# An antibody Fv against a bacterial PELOTA domain

The target is a bacterial PELOTA RNA-binding domain-containing protein, shown as a 75-residue sequence that may be one domain of it. The site spans two helices and an adjoining loop, mixing hydrophobic and charged side chains.

Target sequence: MDEHGVTDVNLIKPGIGEATRVLLRRKPELLILRDASEARVAHLVALAREKGVSVEIDVSLPYYATALIRSVRNA

Starting antibody Fv: VH: EVQLVESGGSVVQPGRALRLSCAASGITFNTHLSYWVRQAPGKGLEWLGVISYSGLFEYYADSVKGRFTISRDNSKNTLYLQMNSLRIEDTAVYYCAKMDLAESEDEEVEEVWGQGTTVTVSS VL: QSVLTQPRSVSGSPGQSVTISCTGTSSDTEFFNLISWYQQHPGKAPKFMIYDVNRRASGVPDRFSGSKSGNTASLIISGLQAEDEADYYCSSFDGSKGFVFGGGTQLTVL

Predicted starting complex, target first:
């Protein structure tokens, strides 16, 4: 997560389940996926499009999906 | 105060169609998800489907997929359930519900339910 | 996630605590952070009580609480009151089917 500028681990919601919880109820700043064509994240892609949430691809992360509630890049 | 009122429930024969409406008052532009749920007499709750505000996120239960369609008219703040090819087992009270988008992780999630409209399918 | 299993009924006396369980399959734990609980009195619409395992909805008294362990979620009602007599449903999300309900639990206050 360090390359995404996050300094508070409570703002990182790793895993499909946590990303789903966030996107079903809230608007995270960023959704990170390993593979946007993966069937198990199709609902996350749809929810992100619905709310205008940016989606980035990062195959290096251990989770198929991660939601960032806030990203701090210039702190 | 947000209130939801379902309408359109009636007695219909098998094979017919029916459209239910869910009118909301007091809801502004923060609506995120809208749902339909039913409850057959003496039975438990069954999620029927969900649609997001713009319709890009949408799911249906297997029991109704292909027969029921959720839609919305955002200018009238109204949710619809189009029910085609009705069967006797579709007899139920039909509820609508809405969930508003929470702005922050600390904000309480708000979910509001209507009081239901009754659909009876009998010959 | 196919089925959320709840006991058919539970009972308790006023002032006691009761626990209502909601069990998914072992493959369901991915979405168990989304477990919600609903209360339904006879002839009334369901009421949103607990969401995201342990967060109370607005206006819900703090004697209602939630927890999970593995693939089992629990609704705990302490200081049981007569008006708590109702049906209780757990609910979660299934990535292929959307939202699902458990079968419901009838709570009787004796």
């Amino acid at each position: 997560m360090d390359e995404h500028g996050v300094t508070d681990v409570n703002l990182i919601k790793p895993g499909i389940g946590e990303a789903t919880r966030v996107l079903l109820r809230r608007k995270p700043e960023l959704l990170i996926l390993r593979d946007a064509s993966e069937a198990r994240v199709a609902h996350l892609v749809a929810l992100a499009r619905e709310k205008g949430v940016s989606v980035e691809i990062d195959v290096s992360l251990p989770y198929y999906a991660t939601a960032l509630i806030r990203s701090v890049r210039n702190a | 105060e947000v209130q939801l009122v379902e309408s359109g429930g009636s007695v219909v024969q098998p094979g017919r169609a029916l459209r239910l409406s869910c009118a909301a008052s007091g809801i502004t532009f923060n609506t995120h998800l809208s749902y339909w749920v039913r409850q057959a007499p003496g039975k438990g709750l069954e999620w029927l489907g969900v649609i997001s505000y713009s319709g890009l996120f949408e799911y249906y239960a297997d029991s109704v997929k292909g027969r029921f369609t959720i839609s919305r008219d955002n200018s009238k703040n109204t949710l619809y359930l189009q029910m085609n090819s009705l069967r006797i087992e579709d007899t139920a009270v039909y509820y609508c519900a809405k969930m508003d988008l929470a702005e922050s992780e600390d904000e309480e999630v708000e979910e509001v339910w209507g009081q239901g409209t009754t659909v009876t399918v009998s010959s | 996630q196919s089925v959320l299993t709840q006991p058919r009924s539970v009972s308790g006396s006023p002032g006691q605590s009761v626990t209502i369980s909601c069990t998914g399959t072992s493959s369901d734990t991915e979405f168990f952070n989304l477990i919600s609980w609903y209360q339904q009195h006879p002839g009334k619409a369901p009421k949103f009580m607990i969401y995201d395992v342990n967060r109370r909805a607005s206006g819900v008294p703090d004697r209602f609480s939630g927890s999970k362990s593995g693939n089992t979620a629990s609704l705990i009602i302490s200081g049981l009151q007569a008006e708590d007599e109702a049906d209780y449903y757990c609910s979660s999300f299934d990535g292929s089917k959307g939202f699902v309900f458990g079968g419901g639990t009838q709570l009787t206050v004796l």

Numbering runs sequentially along each chain, following no antibody scheme. All structures and outcomes here are computed predictions, not measurements.

## Light-chain Y51I

Upon light-chain Y51I, the complex is predicted to form far less readily. This framework tyrosine lies against target R25, as does isoleucine, while heavy-chain H32 loses contacts with target L23 and K51. A flat ring may suit arginine or support the neighbouring loops better. Tyrosine stays.

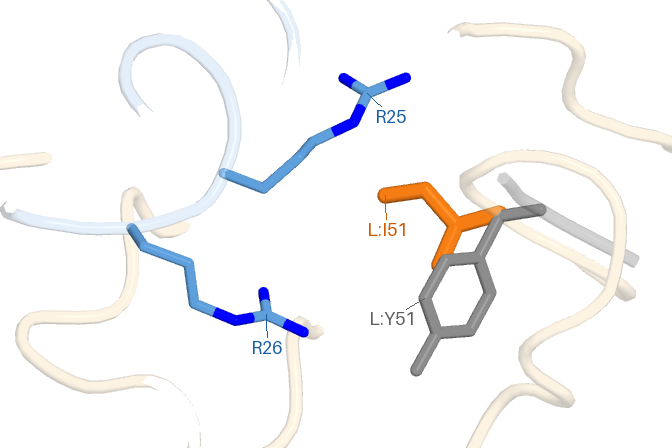
Light-chain Y51I beside target R25 and R26, with the old side chain gray, the new one orange and target residues blue. In every panel, a dashed line is a polar contact in that particular model; the description keeps to bonds found in a majority of the models.

## Heavy-chain F57L + light-chain L34K

The predicted consequence of this pair is greatly weakened binding, with no reliable pose. Heavy-chain F57 normally covers target L24, H43, A46 and L47, and light-chain L34 meets target T20, R21 and L24. Losing a ring and placing positive charge near arginine could each be costly. Neither is kept.

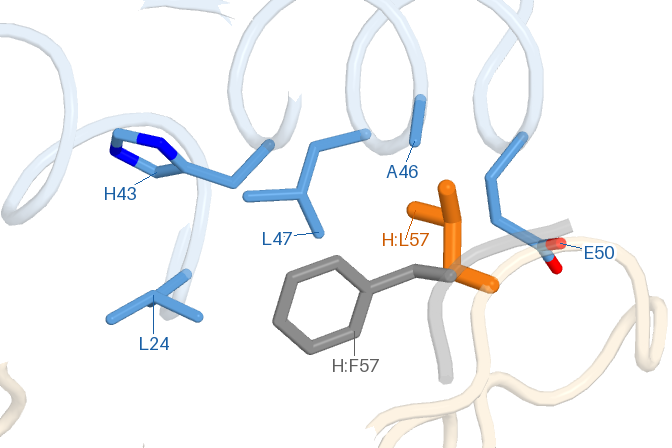
Heavy-chain F57L, overlaid on the earlier pose, near target L24, H43, A46 and L47.

## Heavy-chain S54H + A102W

This variant engages the target about as strongly as the best design so far, by prediction. Histidine retains serine's hydrogen bonds to target E50 and adds packing. Tryptophan keeps the backbone bond to target R25 but loses alanine's contact with R26. Gains and losses may cancel, and the starting design stays.

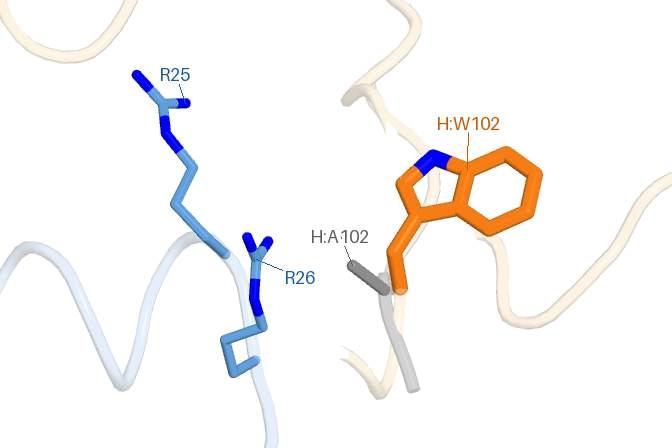
Heavy-chain A102W beside target R25 and R26.

## Heavy-chain L56V + F57Y

Against the best design so far, this pair likely loses on predicted binding. Valine still touches target R49 and E50 but lacks leucine's backbone hydrogen bond to E50. Tyrosine keeps phenylalanine's contacts except target L24. Either loss could matter, and both mutations are dropped.

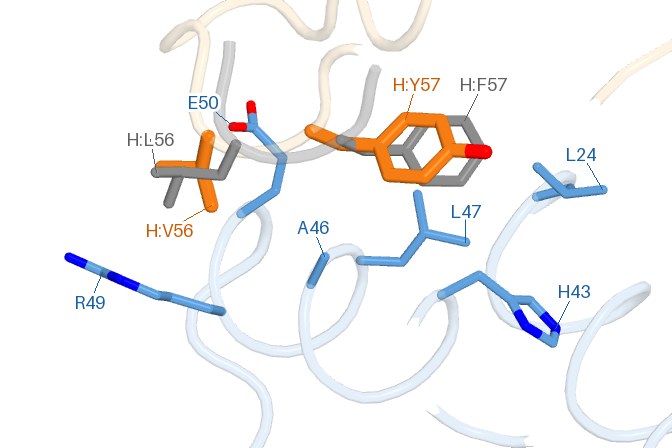
Heavy-chain L56V + F57Y among target L24, H43, A46, L47, R49 and E50.

## Heavy-chain A102V

The A102V variant is predicted to bind less tightly and is set aside. The CDR-H3 backbone bond to target R25 survives, but packing on R26 and two nearby hydrogen bonds to it disappear. The tryptophan variant loses similar contacts without a net penalty, so they do not fully explain this result.

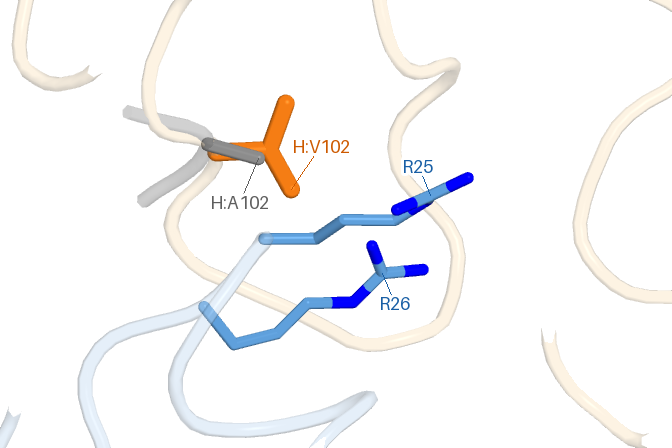
Heavy-chain A102V beside target R25 and R26.

## Heavy-chain E105I

Upon E105I, the modelled complex forms less readily. Glutamate makes salt bridges with target R21 and R26, whereas isoleucine contacts target I69, R70 and S71. Those contacts apparently cannot replace charge pairing on this basic patch, so glutamate remains.

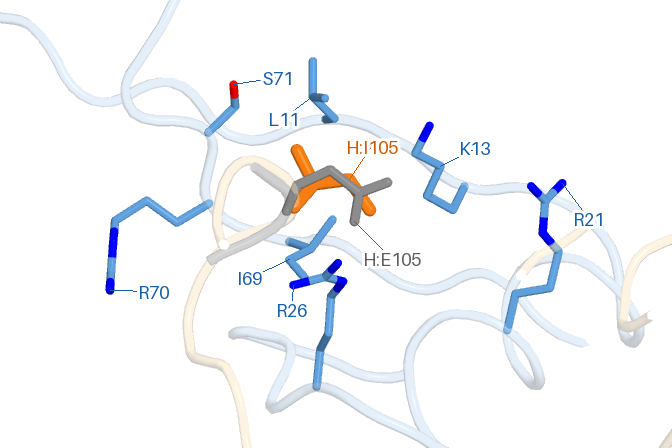
Heavy-chain E105I with target R21, R26, I69, R70 and S71.

## Heavy-chain S54N

The computed consequence of S54N is strengthened binding. Serine in CDR-H2 already hydrogen-bonds to target E50. Asparagine preserves those bonds, packs against E50 and adds a bond to its backbone. The amide's extra reach plausibly outweighs a few contacts lost elsewhere. This becomes the best design so far.

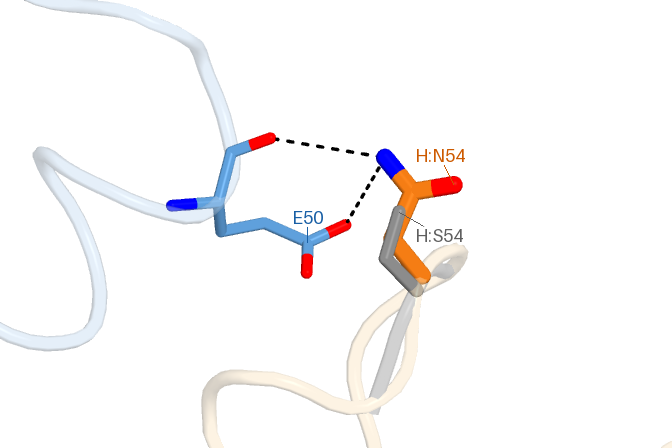
Heavy-chain S54N beside target E50.

## Light-chain F31Q + F93T

This variant is expected to engage the target far less strongly than the S54N design, and it settles into no dependable pose. Both phenylalanines contact target T20 and H43, with light-chain F31 also reaching I16 and light-chain F93 reaching L24. Smaller polar residues probably leave this surface poorly covered. Both rings stay.

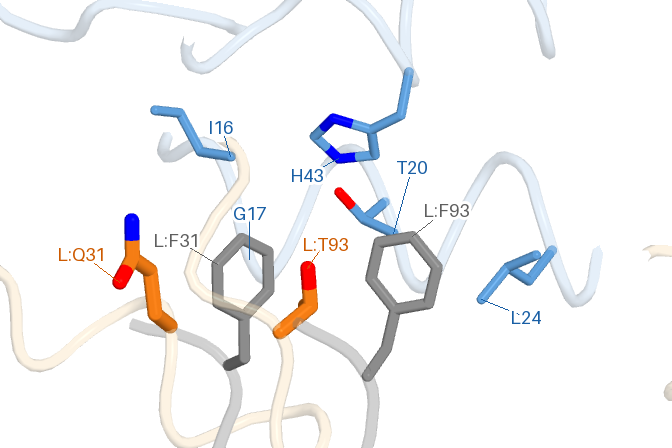
Light-chain F31Q + F93T near target I16, T20, L24 and H43.

## Heavy-chain F57L + light-chain F31V

Against the best design so far, this pair likely loses heavily on predicted binding. Leucine touches target H43 and L47 but gives up L24 and A46. Valine holds none of light-chain F31's contacts with target I16, T20 and H43. Hydrophobicity without reach seems insufficient, and the pair is discarded.

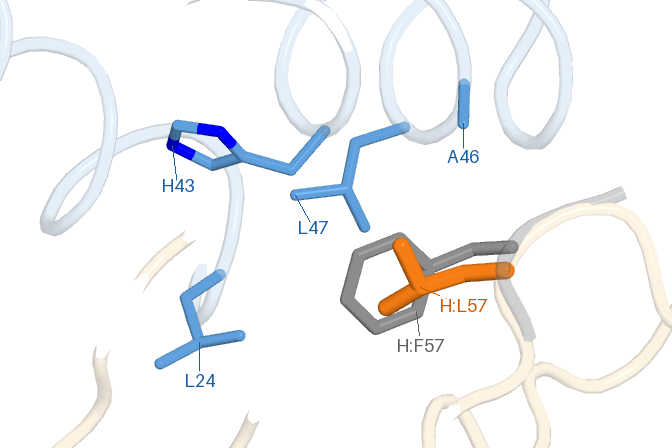
Heavy-chain F57L among target L24, H43, A46 and L47.

## Heavy-chain L33T

The L33T variant is predicted to bind far less tightly, with no trustworthy pose. This CDR-H1 leucine only grazes target L24, so direct contacts do not explain the loss. It may instead brace the surrounding loops, and it is retained.

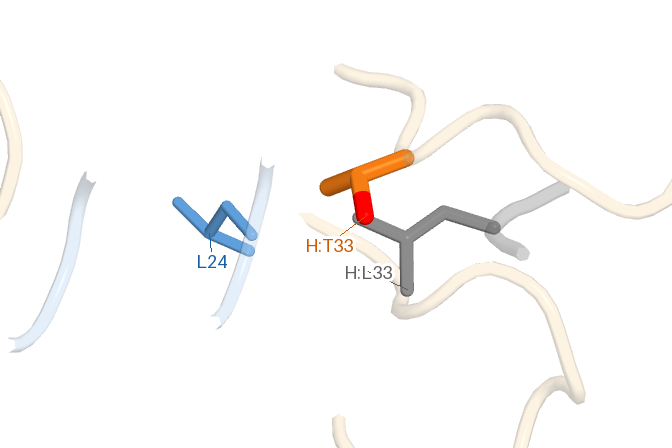
Heavy-chain L33T near target L24.

## Light-chain F31M + D52N

Upon F31M + D52N, the complex is expected to form far less readily, and its placement is uncertain. Methionine replaces the ring lying on target I16, T20 and H43. Asparagine removes the charge that pairs with target R21 and R25. Either could account for the loss, and neither is adopted.

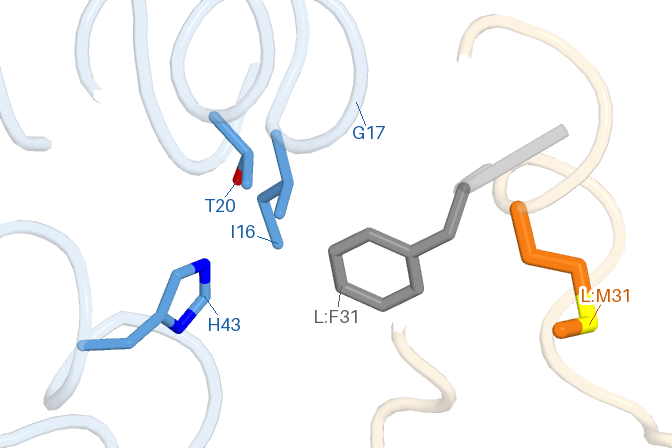
Light-chain F31M, overlaid on the earlier pose, near target I16, T20 and H43.

## Heavy-chain L101E + A102I

The predicted consequence of this pair is strengthened binding. Leucine rests against target R26 and K51, while glutamate keeps the R26 contact and forms a salt bridge with K51. Isoleucine preserves alanine's backbone bond to target R25 and adds packing there. Charge pairing and added contact may both help, though their shares are unknown. Both join S54N in the best design so far.

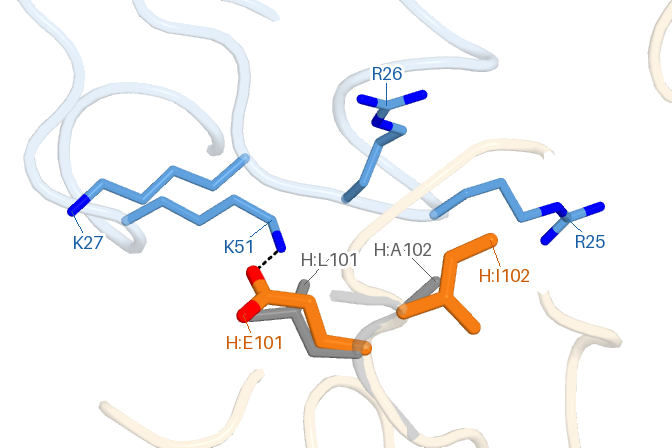
Heavy-chain L101E + A102I with target R25, R26 and K51.

## Heavy-chain F57I

The F57I variant engages the target less strongly than the best design so far, in the model. Isoleucine retains target A46 and L47 but misses L24, and heavy-chain Y59 loses target H43. This single mutation suggests that phenylalanine spans the two helices better, so it stays.

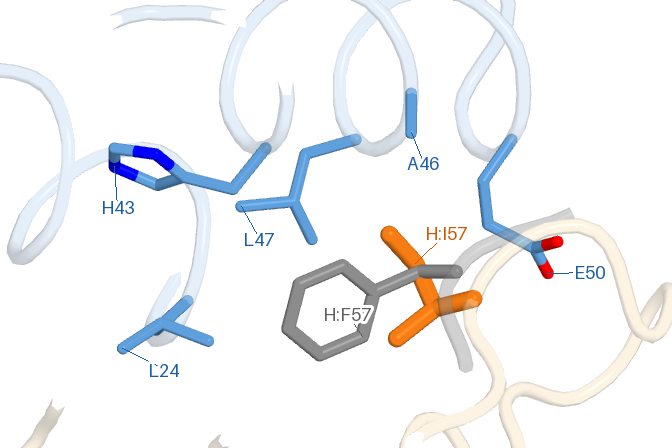
Heavy-chain F57I among target L24, H43, A46 and L47.

## Heavy-chain Y59H + light-chain N33K

Against the best design so far, this pair likely loses by a wide margin on computed binding. Histidine fails to hold tyrosine's contact with target H43. Lysine gives up asparagine's hydrogen bonds to target G17 and E18, merely brushing E18 and R21. The nearby arginine may offset any attraction to glutamate. Neither is carried forward.

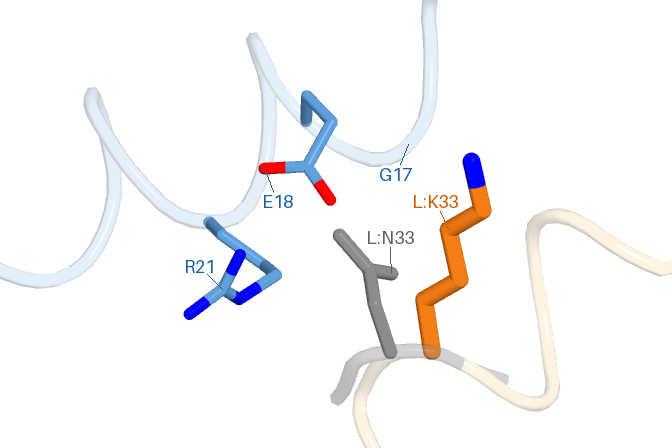
Light-chain N33K near target G17, E18 and R21.

## Heavy-chain F57D + light-chain L34G

This variant is predicted to bind far less tightly and has no convincing pose. Both original side chains meet target L24. Aspartate brings charge to a hydrophobic patch, and glycine removes the side chain that also covers target T20 and R21. The pair is dropped.

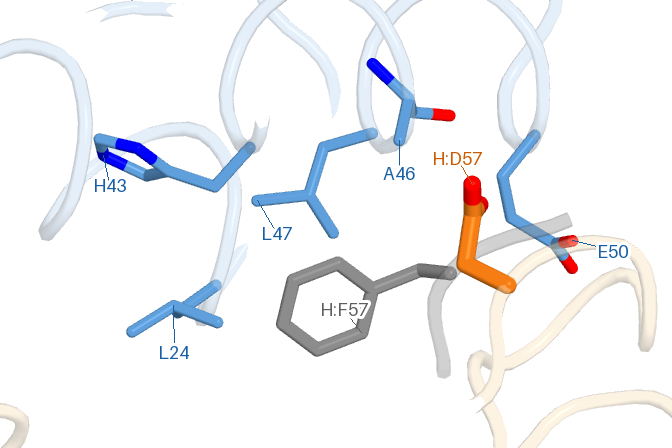
Heavy-chain F57D, overlaid on the earlier pose, near target L24, A46 and L47.

## Heavy-chain D100G + E101D

Upon D100G + E101D, the modelled complex forms far less readily. Glycine loses aspartate's faint contact with target R25. At position 101, the shorter acid loses target K51 and R26 and only skims R25, while heavy-chain I102 loses its backbone bond to R25. Reduced reach or a looser loop could be responsible. Neither is kept.

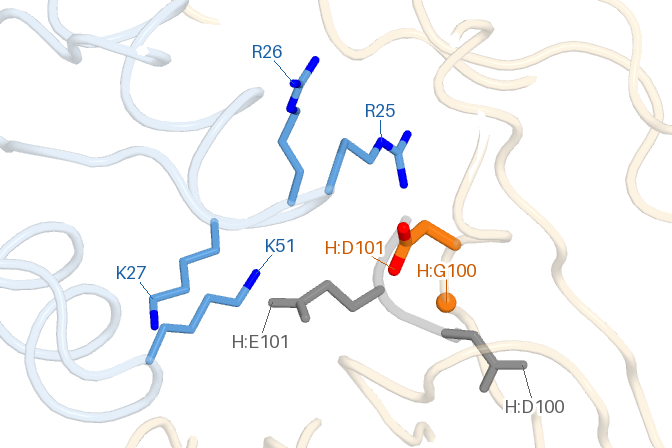
Heavy-chain D100G + E101D near target R25, R26 and K51.

## The resulting design

The best design overall carries heavy-chain S54N + L101E + A102I. It is predicted to bind far better than the start, with a confidently modelled interface.

Final sequence: VH: EVQLVESGGSVVQPGRALRLSCAASGITFNTHLSYWVRQAPGKGLEWLGVISYNGLFEYYADSVKGRFTISRDNSKNTLYLQMNSLRIEDTAVYYCAKMDEIESEDEEVEEVWGQGTTVTVSS VL: QSVLTQPRSVSGSPGQSVTISCTGTSSDTEFFNLISWYQQHPGKAPKFMIYDVNRRASGVPDRFSGSKSGNTASLIISGLQAEDEADYYCSSFDGSKGFVFGGGTQLTVL

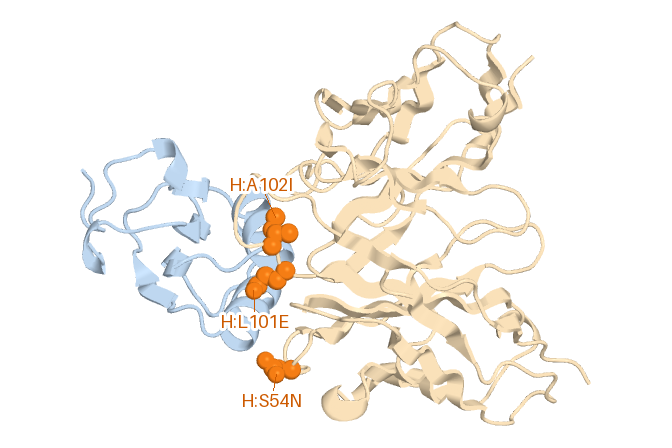
The whole final complex, with the target pale blue, the binder pale orange and side chains differing from the start as orange spheres.

## What this target wants from a binder

The predictions favor broad hydrophobic cover over target I16, T20, L24, H43, A46 and L47, supplied by heavy-chain F57 and Y59 and light-chain F31, L34 and F93. Among these, only F57 is tested alone.

Around that patch, they favor acids facing basic residues: heavy-chain E105 at target R21 and R26, light-chain D52 at R21 and R25, and heavy-chain E101, together with I102, at K51 and R25. Hydrogen-bonding amides fit the acidic spots, with heavy-chain N54 at target E50 and light-chain N33 at E18.

The modelled results argue against shrinking the aromatic residues, neutralizing or shortening the acids, and placing lysine near target R21. They also favor keeping heavy-chain L33 and light-chain Y51, which appear to matter more than their sparse contacts suggest.